Reading a minibinder interface on a UBP-type domain

The binder covers a surface of loops and short strands, where charged side chains lie among tyrosines and a leucine. That surface belongs to a UBP-type domain-containing protein from flowering plants (Mesangiospermae). All structures here are computed, and each verdict on binding comes from assessing a modelled interface, with nothing measured.

Target sequence: MAGAGQKRKRLVEVLRDCPYLDTVNRQVLDFDFRKLCSVSLSDLNVYACLVCGKFFQGRGQRSQAYTHSLEAEHHVFINLETEKFYCIPEGYEIQDPSLYDIRNVLNPRFSREETTD

Starting binder, 76 residues: PPPLSMSVEEVERRFKAGEGSDVMFELMEEMGLADLLADDMDDEEMYAVIKKMAEQYPAYREHFEVLKRLYEEKNQ

The predicted pose of the binder on its target:
């Protein structure tokens, strides 16, 4: 349980509030295309940038997604296979329910939890 | 394609010793693909990459099929 004297620090470490969520632009997201990295044309470990809608391979320090995040200052990504969200270049997973509608756009499916707002 | 320096038996031994992430990074680095991985990849991300490596690289399928099985057993 988080103590009162360290509440801000522990919440940041556990929740990892992402300051870039308002940069997400759902209107540019198109998952009907083949999920290939825009640079390498590979489908291995590909992330979609949720700011510009382009696809980039890898998220390691020299990867295409990492490079894109530095060059474009775009920070919010989804892994197209695992459907997990990441803040790049920091590398942490974003667990914010405001993003979860994007999973249904990526892979439409029906469950009671996924069909509610 | 050149053979990987680590044998399949060594992959399994090191995985069971808790070195699974290091093994994966070393194999991918030898293949020139280490940049696809992140320092803090979780098991689900690793498993997804391992599956595609086994499908897309027949010359190295044995190594990645062993890793695939080991990750599946770890997460049961």
């Amino acid at each position: 349980m988080a103590g009162a004297g360290q509440k801000r620090k522990r919440l940041v470490e556990v929740l990892r509030d992402c300051p870039y969520l308002d940069t997400v632009n759902r209107q540019v997201l198109d998952f009907d295309f083949r999920k290939l990295c825009s640079v390498s044309l590979s489908d291995l470990n590909v992330y979609a940038c949720l700011v510009c809608g382009k696809f980039f391979q890898g998220r390691g320090q020299r990867s295409q997604a990492y490079t894109h995040s530095l060059e474009a200052e775009h920070h919010v990504f989804i892994n197209l296979e695992t459907e997990k969200f990441y803040c790049i270049p920091e590398g942490y997973e974003i667990q914010d329910p405001s993003l979860y509608d994007i999973r249904n756009v990526l892979n439409p499916r029906f469950s009671r939890e996924e069909t509610t707002d | 394609p050149p053979p990987l320096s680590m044998s399949v038996e060594e992959v399994e031994r090191r995985f069971k010793a808790g070195e699974g992430s290091d093994v994966m990074f070393e194999l991918m680095e030898e293949m020139g693909l280490a940049d696809l991985l992140a320092d803090d990849m979780d098991d689900e991300e690793m498993y997804a990459v391992i599956k595609k490596m086994a499908e897309q690289y027949p010359a190295y399928r044995e190594h990645f099929e062993v890793l695939k099985r080991l990750y599946e057993e770890k997460n049961q």

The binder meets the target through a loop and its third helix. Each round makes substitutions in the working design, the best so far, and is compared with it.

What happens with p.Glu45Tyr/p.Met53Gln, both in the third helix? Prediction: the variant is far less likely to bind, by the model, and is dropped. Binder Glu45 hydrogen-bonds to target Tyr47 and Tyr86 and forms a salt bridge with Arg59, while binder Met53 rests against target Leu44. The variant cannot be placed reliably. Losing either the charge or the nonpolar contact could be responsible.

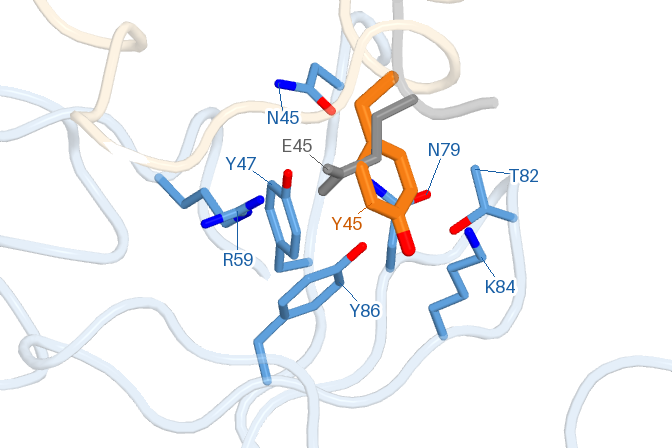
Binder p.Glu45Tyr, overlaid on the earlier pose near target Tyr47, Arg59 and Tyr86, with the old side chain gray, the new one orange and target residues blue. The close-ups each come from a single predicted structure, whose polar contacts are dashed; a bond that most other predictions lack is treated as absent in the text.

How does p.Ala48Arg/p.Tyr57His fare? Prediction: little difference is expected, and the working design stays. Binder helix position 48 leans on target Glu81 as either alanine or arginine, and loop position 57 has no lasting contact either way. The pose shifts, giving binder Lys52 a salt bridge to target Glu81 but costing the loop several contacts, so gains and losses may cancel.

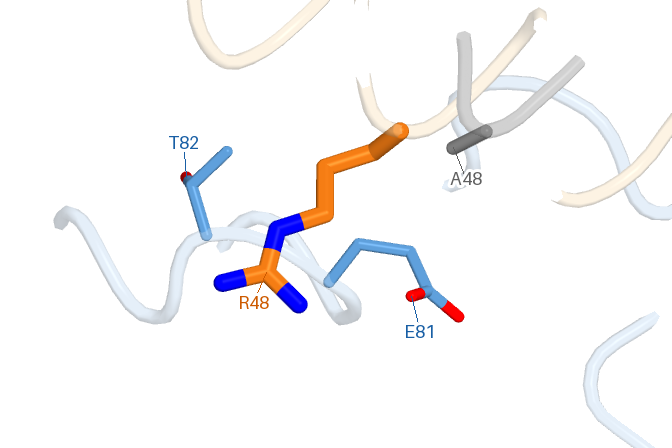
Binder p.Ala48Arg beside target Glu81 and Thr82.

What does p.Asp35Glu/p.Glu55Gln do? Prediction: it is expected to help, and joins the working design. In the binder's loop, Asp35 lay against target Arg62. The longer Glu35 touches target Ser63, and its backbone hydrogen-bonds to that of Gly60. Helix position 55 has no stable contact before or after. A better-seated loop is a plausible cause, though the substitutions are not tested separately.

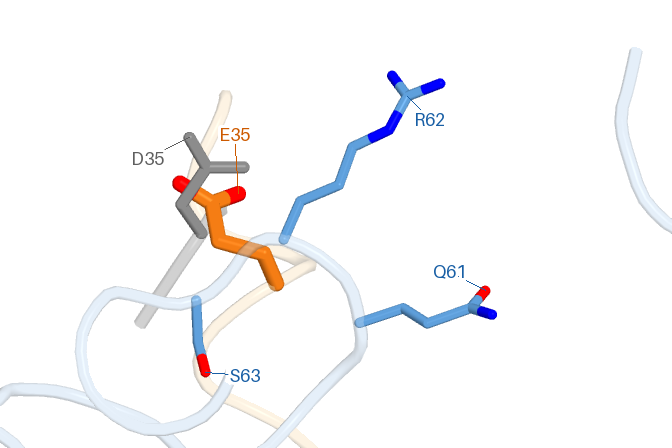
Binder p.Asp35Glu beside target Gln61, Arg62 and Ser63.

What about p.Leu36Glu/p.Leu37Lys, in the loop? Prediction: this pair is expected to hurt badly and is discarded. Binder Leu36 nestles against target Leu44, Gln57 and Gly58, with a backbone hydrogen bond to Asn45. The variant adopts a different pose, where Glu36 pairs with target Arg59 and Tyr86. Binder Leu37 only grazed target Gly60, and Lys37 finds no regular partner. The new polar contacts apparently cannot replace the leucine's fit.

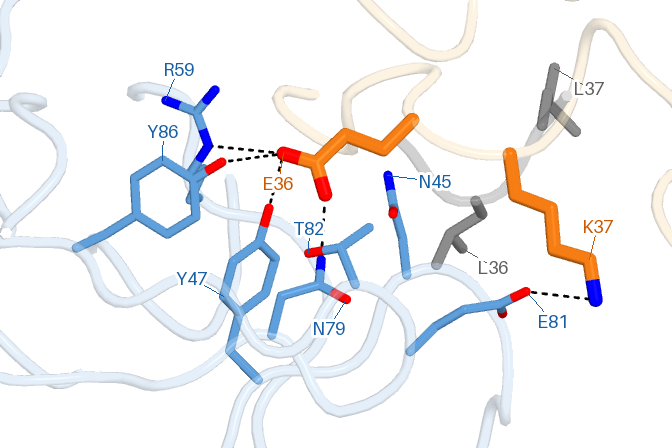
Binder p.Leu36Glu/p.Leu37Lys near target Asn45, Arg59 and Tyr86, with the old binder overlaid on the new pose.

Where does p.Asp40Asn/p.Gln56Lys lead? Prediction: binding is far more likely, by the model, and both substitutions are kept. Binder loop residue 40 trades its salt bridge with target Arg59 for hydrogen bonds to Arg59 and the Gly91 backbone. An amide, unlike a carboxylate, can donate as well as accept such bonds. In the helix, Lys56 turns a hydrogen bond with target Asp43 into a salt bridge. Binder Asp42 also gains a bond to target Tyr86, and binder Lys52 one to the target's Asp43 backbone. Either substitution could drive the gain.

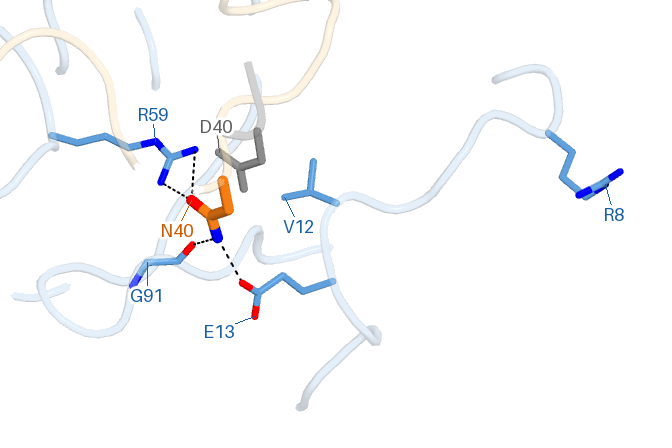
Binder p.Asp40Asn with target Arg59 and Gly91.

How does the design respond to p.Glu35Asp/p.Glu44Tyr? Prediction: it becomes less likely to bind, by the model, so neither is retained. Binder Glu35, here resting on target Arg62, becomes an aspartate that only brushes it. In the helix, Tyr44 lies against target Thr82 and Lys84 but lacks the salt bridge Glu44 made with Lys84. Binder Leu36 also loses its hold on target Leu44 and Asn45, and new salt bridges elsewhere seem not to compensate.

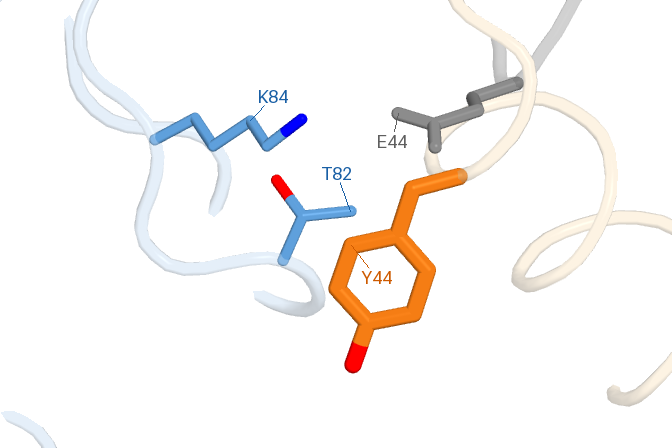
Binder p.Glu44Tyr beside target Thr82 and Lys84.

What follows from p.Glu35Pro/p.Leu36Asp? Prediction: these loop substitutions are expected to hurt and are set aside. Binder Pro35 gives up the contact with target Arg62, and Asp36 merely skims that arginine, away from the leucine's place by target Leu44 and Gln57. The pose shifts, and binder Asn40 loses its hydrogen bonds. Proline's rigidity or aspartate's charge may unseat the loop.

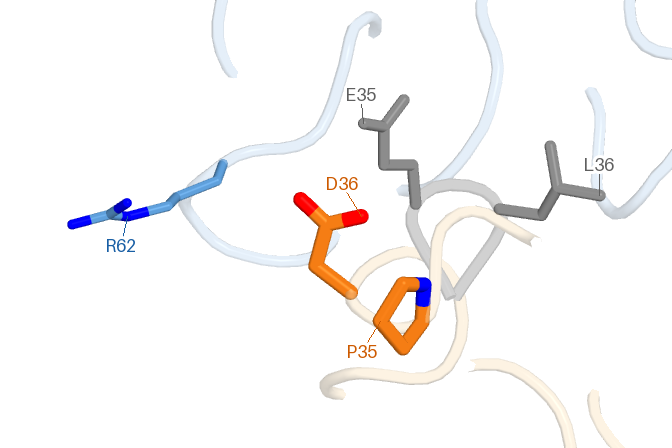
Binder p.Glu35Pro/p.Leu36Asp near target Arg62, with the old binder overlaid on the new pose.

And p.Leu36Phe/p.Asp42Phe, also in the loop? Prediction: the design is much less likely to bind, by the model, and the pair is rejected. Binder Phe36 keeps only target Gln57 from the leucine's partners. Binder Phe42 lies on target Arg59, abandoning the aspartate's bonds to Lys84 and Tyr86. The pose moves and binder Asn40 again loses its bonds. Being hydrophobic may not suffice at position 36, although the loss of Asp42 clouds that inference.

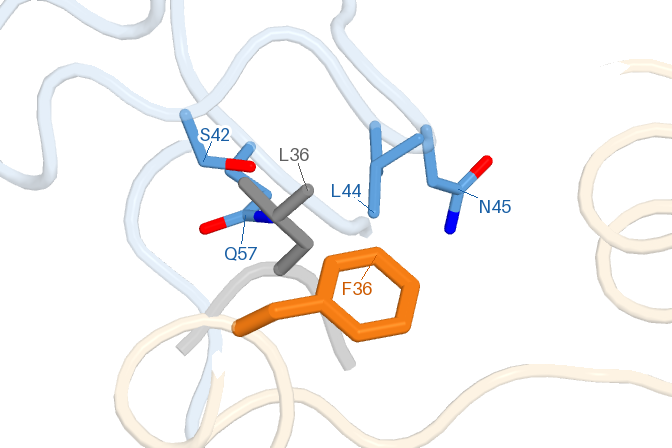
Binder p.Leu36Phe near target Leu44, Asn45 and Gln57, with the old binder overlaid on the new pose.

What comes of p.Asp22Leu/p.Lys52Tyr? Prediction: the pair is expected to help and is carried forward. Position 22, in the binder's second helix, has no persistent contact in either form. In the third helix, Lys52 formed a salt bridge with target Asp43 and touched Leu44. Tyr52 hydrogen-bonds to that aspartate and lies against both residues. Binder Val49 now reaches target Leu44 too, while binder Lys56 loses its salt bridge. A ring with a polar tip plausibly suits this mixed patch.

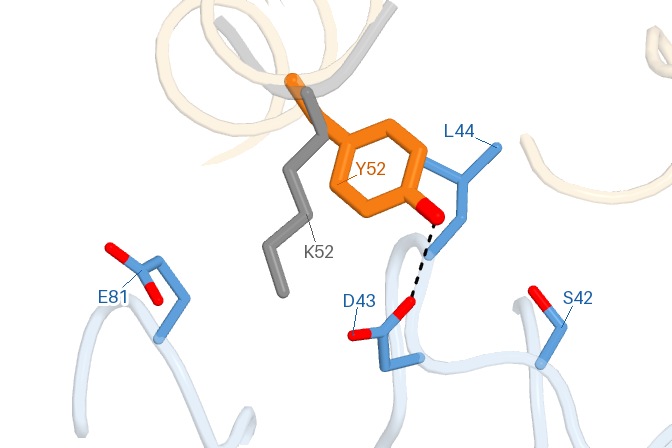
Binder p.Lys52Tyr beside target Asp43 and Leu44.

How does p.Leu36Asn/p.Glu45Arg turn out? Prediction: it is expected to hurt severely, and the working design stands. Binder Leu36, whose backbone now also bonds to target Arg59, gives way to a polar side chain. Binder Glu45 becomes positive where it had paired with that same arginine. No dependable pose emerges, so repulsion and lost packing remain possible explanations.

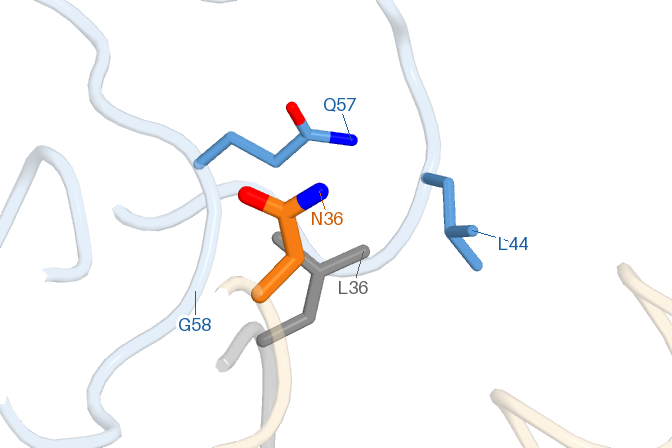
Binder p.Leu36Asn, overlaid on the earlier pose near target Leu44, Gln57 and Gly58.

What is the effect of p.Met28Tyr/p.Tyr52Glu? Prediction: binding is far less likely, by the model, and the variant is dropped. Binder Met28, in the second helix, grazed target Leu44, whereas Tyr28 holds no contact. Binder Glu52 still touches target Leu44 and bonds to the Asn45 backbone, but loses Asp43 and sits near the like-charged Glu81. Binder Leu36 and Val49 both leave target Leu44. An acid seems ill suited between these target acids.

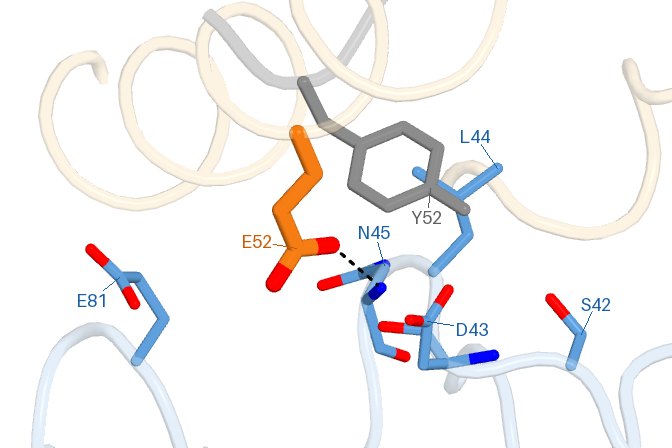
Binder p.Tyr52Glu among target Asp43, Leu44, Asn45 and Glu81.

What about p.Leu36Ser/p.Glu45Tyr? Prediction: a large drop in the chance of binding is expected, so it is not adopted. The model finds no convincing placement. Serine probably cannot fill the binder leucine's space by target Leu44, and tyrosine cannot supply the glutamate's charge to target Arg59.

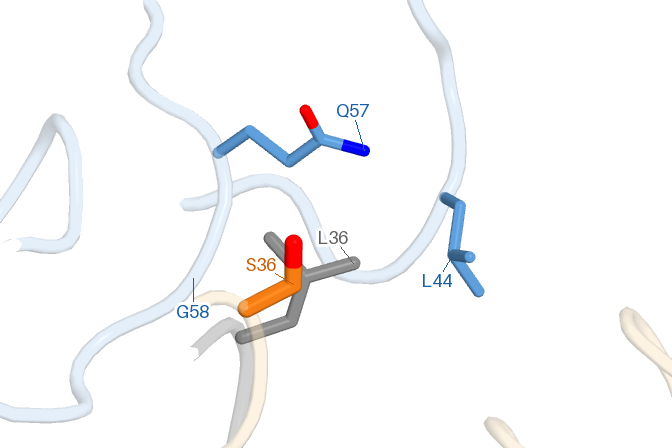
Binder p.Leu36Ser, overlaid on the earlier pose near target Leu44, Gln57 and Gly58.

How does p.Met41Tyr/p.Lys51Ser do? Prediction: it is expected to hurt greatly and is discarded. Binder loop residue Met41 only brushes target Asn45, Tyr47 and Arg59, and helix residue Lys51 only brushes target Glu81. Yet the variant has no reliable pose. Such light contacts do not explain the result.

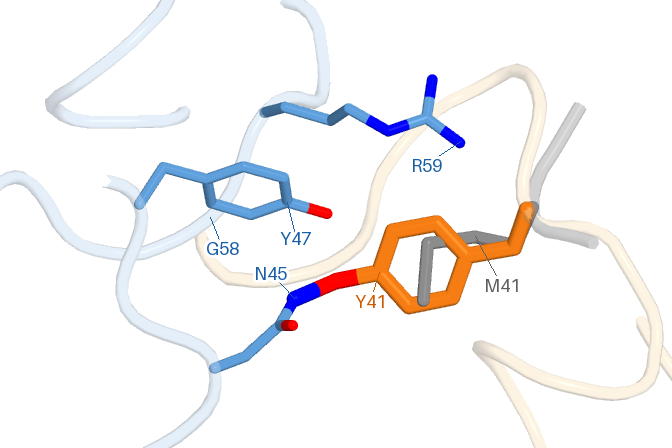
Binder p.Met41Tyr near target Asn45, Tyr47 and Arg59.

What happens with p.Glu35Asn/p.Tyr52Leu? Prediction: this variant is much less likely to bind, by the model, and is left behind. Binder Asn35 loses the backbone bond to target Gly60 and only skims that loop. Binder Leu52 keeps target Leu44 but has no hydroxyl to offer Asp43. Binder Lys56 regains its salt bridge, while binder Leu36 and Val49 each lose contact they had with target Arg59 and Leu44, respectively. Both substitutions may loosen the fit.

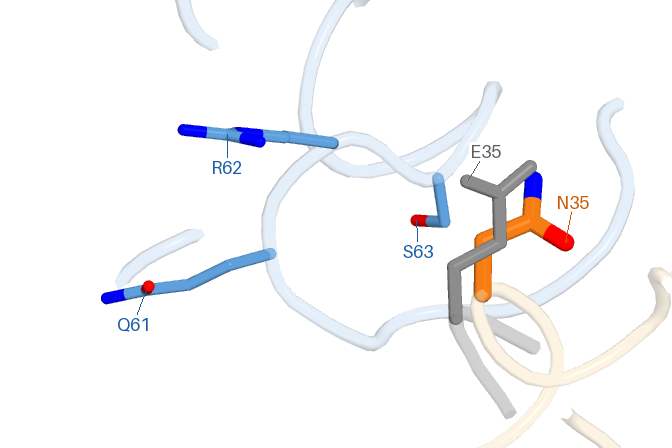
Binder p.Glu35Asn beside target Gln61, Arg62 and Ser63.

What does p.Glu35Asp/p.Ala48Arg bring? Prediction: it is expected to hurt badly and is not kept. Binder Glu35 had a backbone bond to target Gly60, and binder Ala48 rested on target Glu81, but the variant's placement is uncertain. Arg48 was tolerated in an earlier pair, which casts suspicion on Asp35. However, the starting design also had Asp35, so the combination or its new surroundings may matter.

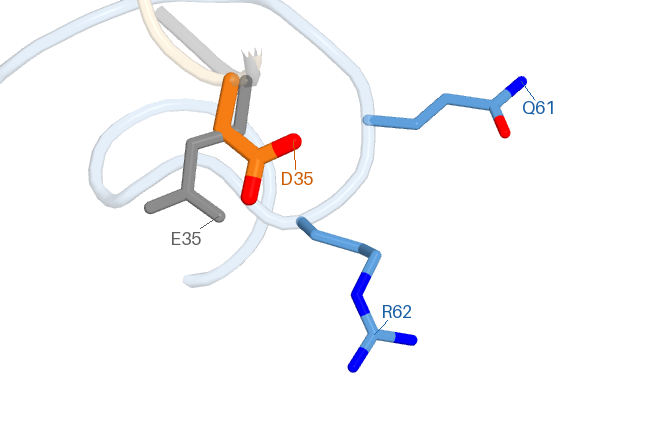
Binder p.Glu35Asp, overlaid on the earlier pose near target Gln61 and Arg62.

And what of p.Asn40Phe/p.Glu45Asn? Prediction: binding is far less likely, by the model, and the working design is unchanged. No trustworthy pose is found. Phenylalanine's side chain cannot reproduce binder Asn40's hydrogen bonds to target Arg59 and Gly91, and Asn45 is shorter than the binder's glutamate and uncharged. Weakening both links to target Arg59 is a plausible cause.

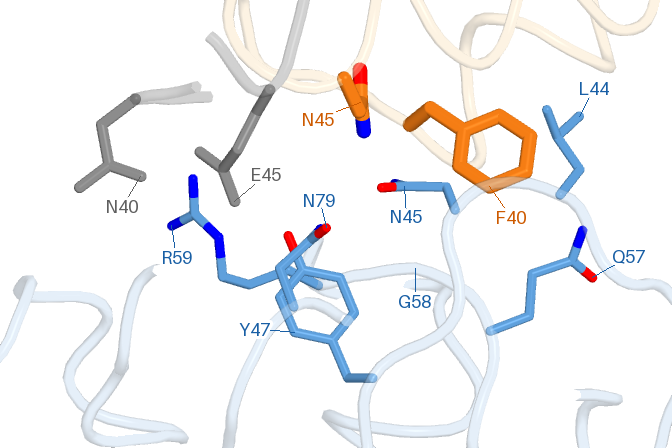
Binder p.Asn40Phe/p.Glu45Asn near target Tyr47, Gly58 and Arg59.

The best design overall carries p.Asp22Leu/p.Asp35Glu/p.Asp40Asn/p.Lys52Tyr/p.Glu55Gln/p.Gln56Lys. Its interface is modelled with confidence, and it is predicted to be far more likely to bind than the start.

Final binder: PPPLSMSVEEVERRFKAGEGSLVMFELMEEMGLAELLADNMDDEEMYAVIKYMAQKYPAYREHFEVLKRLYEEKNQ

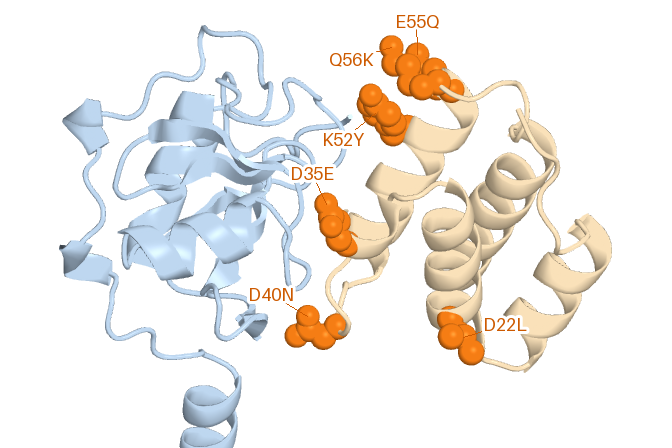
The final complex, with the target pale blue, the binder pale orange and side chains that differ from the start as orange spheres.

What does this target want from a binder? Because substitutions came in pairs, each preference is an inference. Around target Leu44, the predictions favor nonpolar packing from binder Leu36, Val49 and Met53, with Tyr52 adding a hydrogen bond to target Asp43. Facing target Tyr47, Arg59, Lys84 and Tyr86, they favor acids at binder positions 42, 44 and above all 45. In the binder's loop, they favor Glu35 beside target Gly60 and an amide at position 40 linking target Arg59 and Gly91.

The predictions argue against polar or aromatic replacements for binder Leu36, removing the charge of those binder acids, and putting glutamate or leucine at position 52. They also suggest caution with lightly touching residues such as binder Met41 and Lys51, and with counting on a new salt bridge when the loop loses its seat.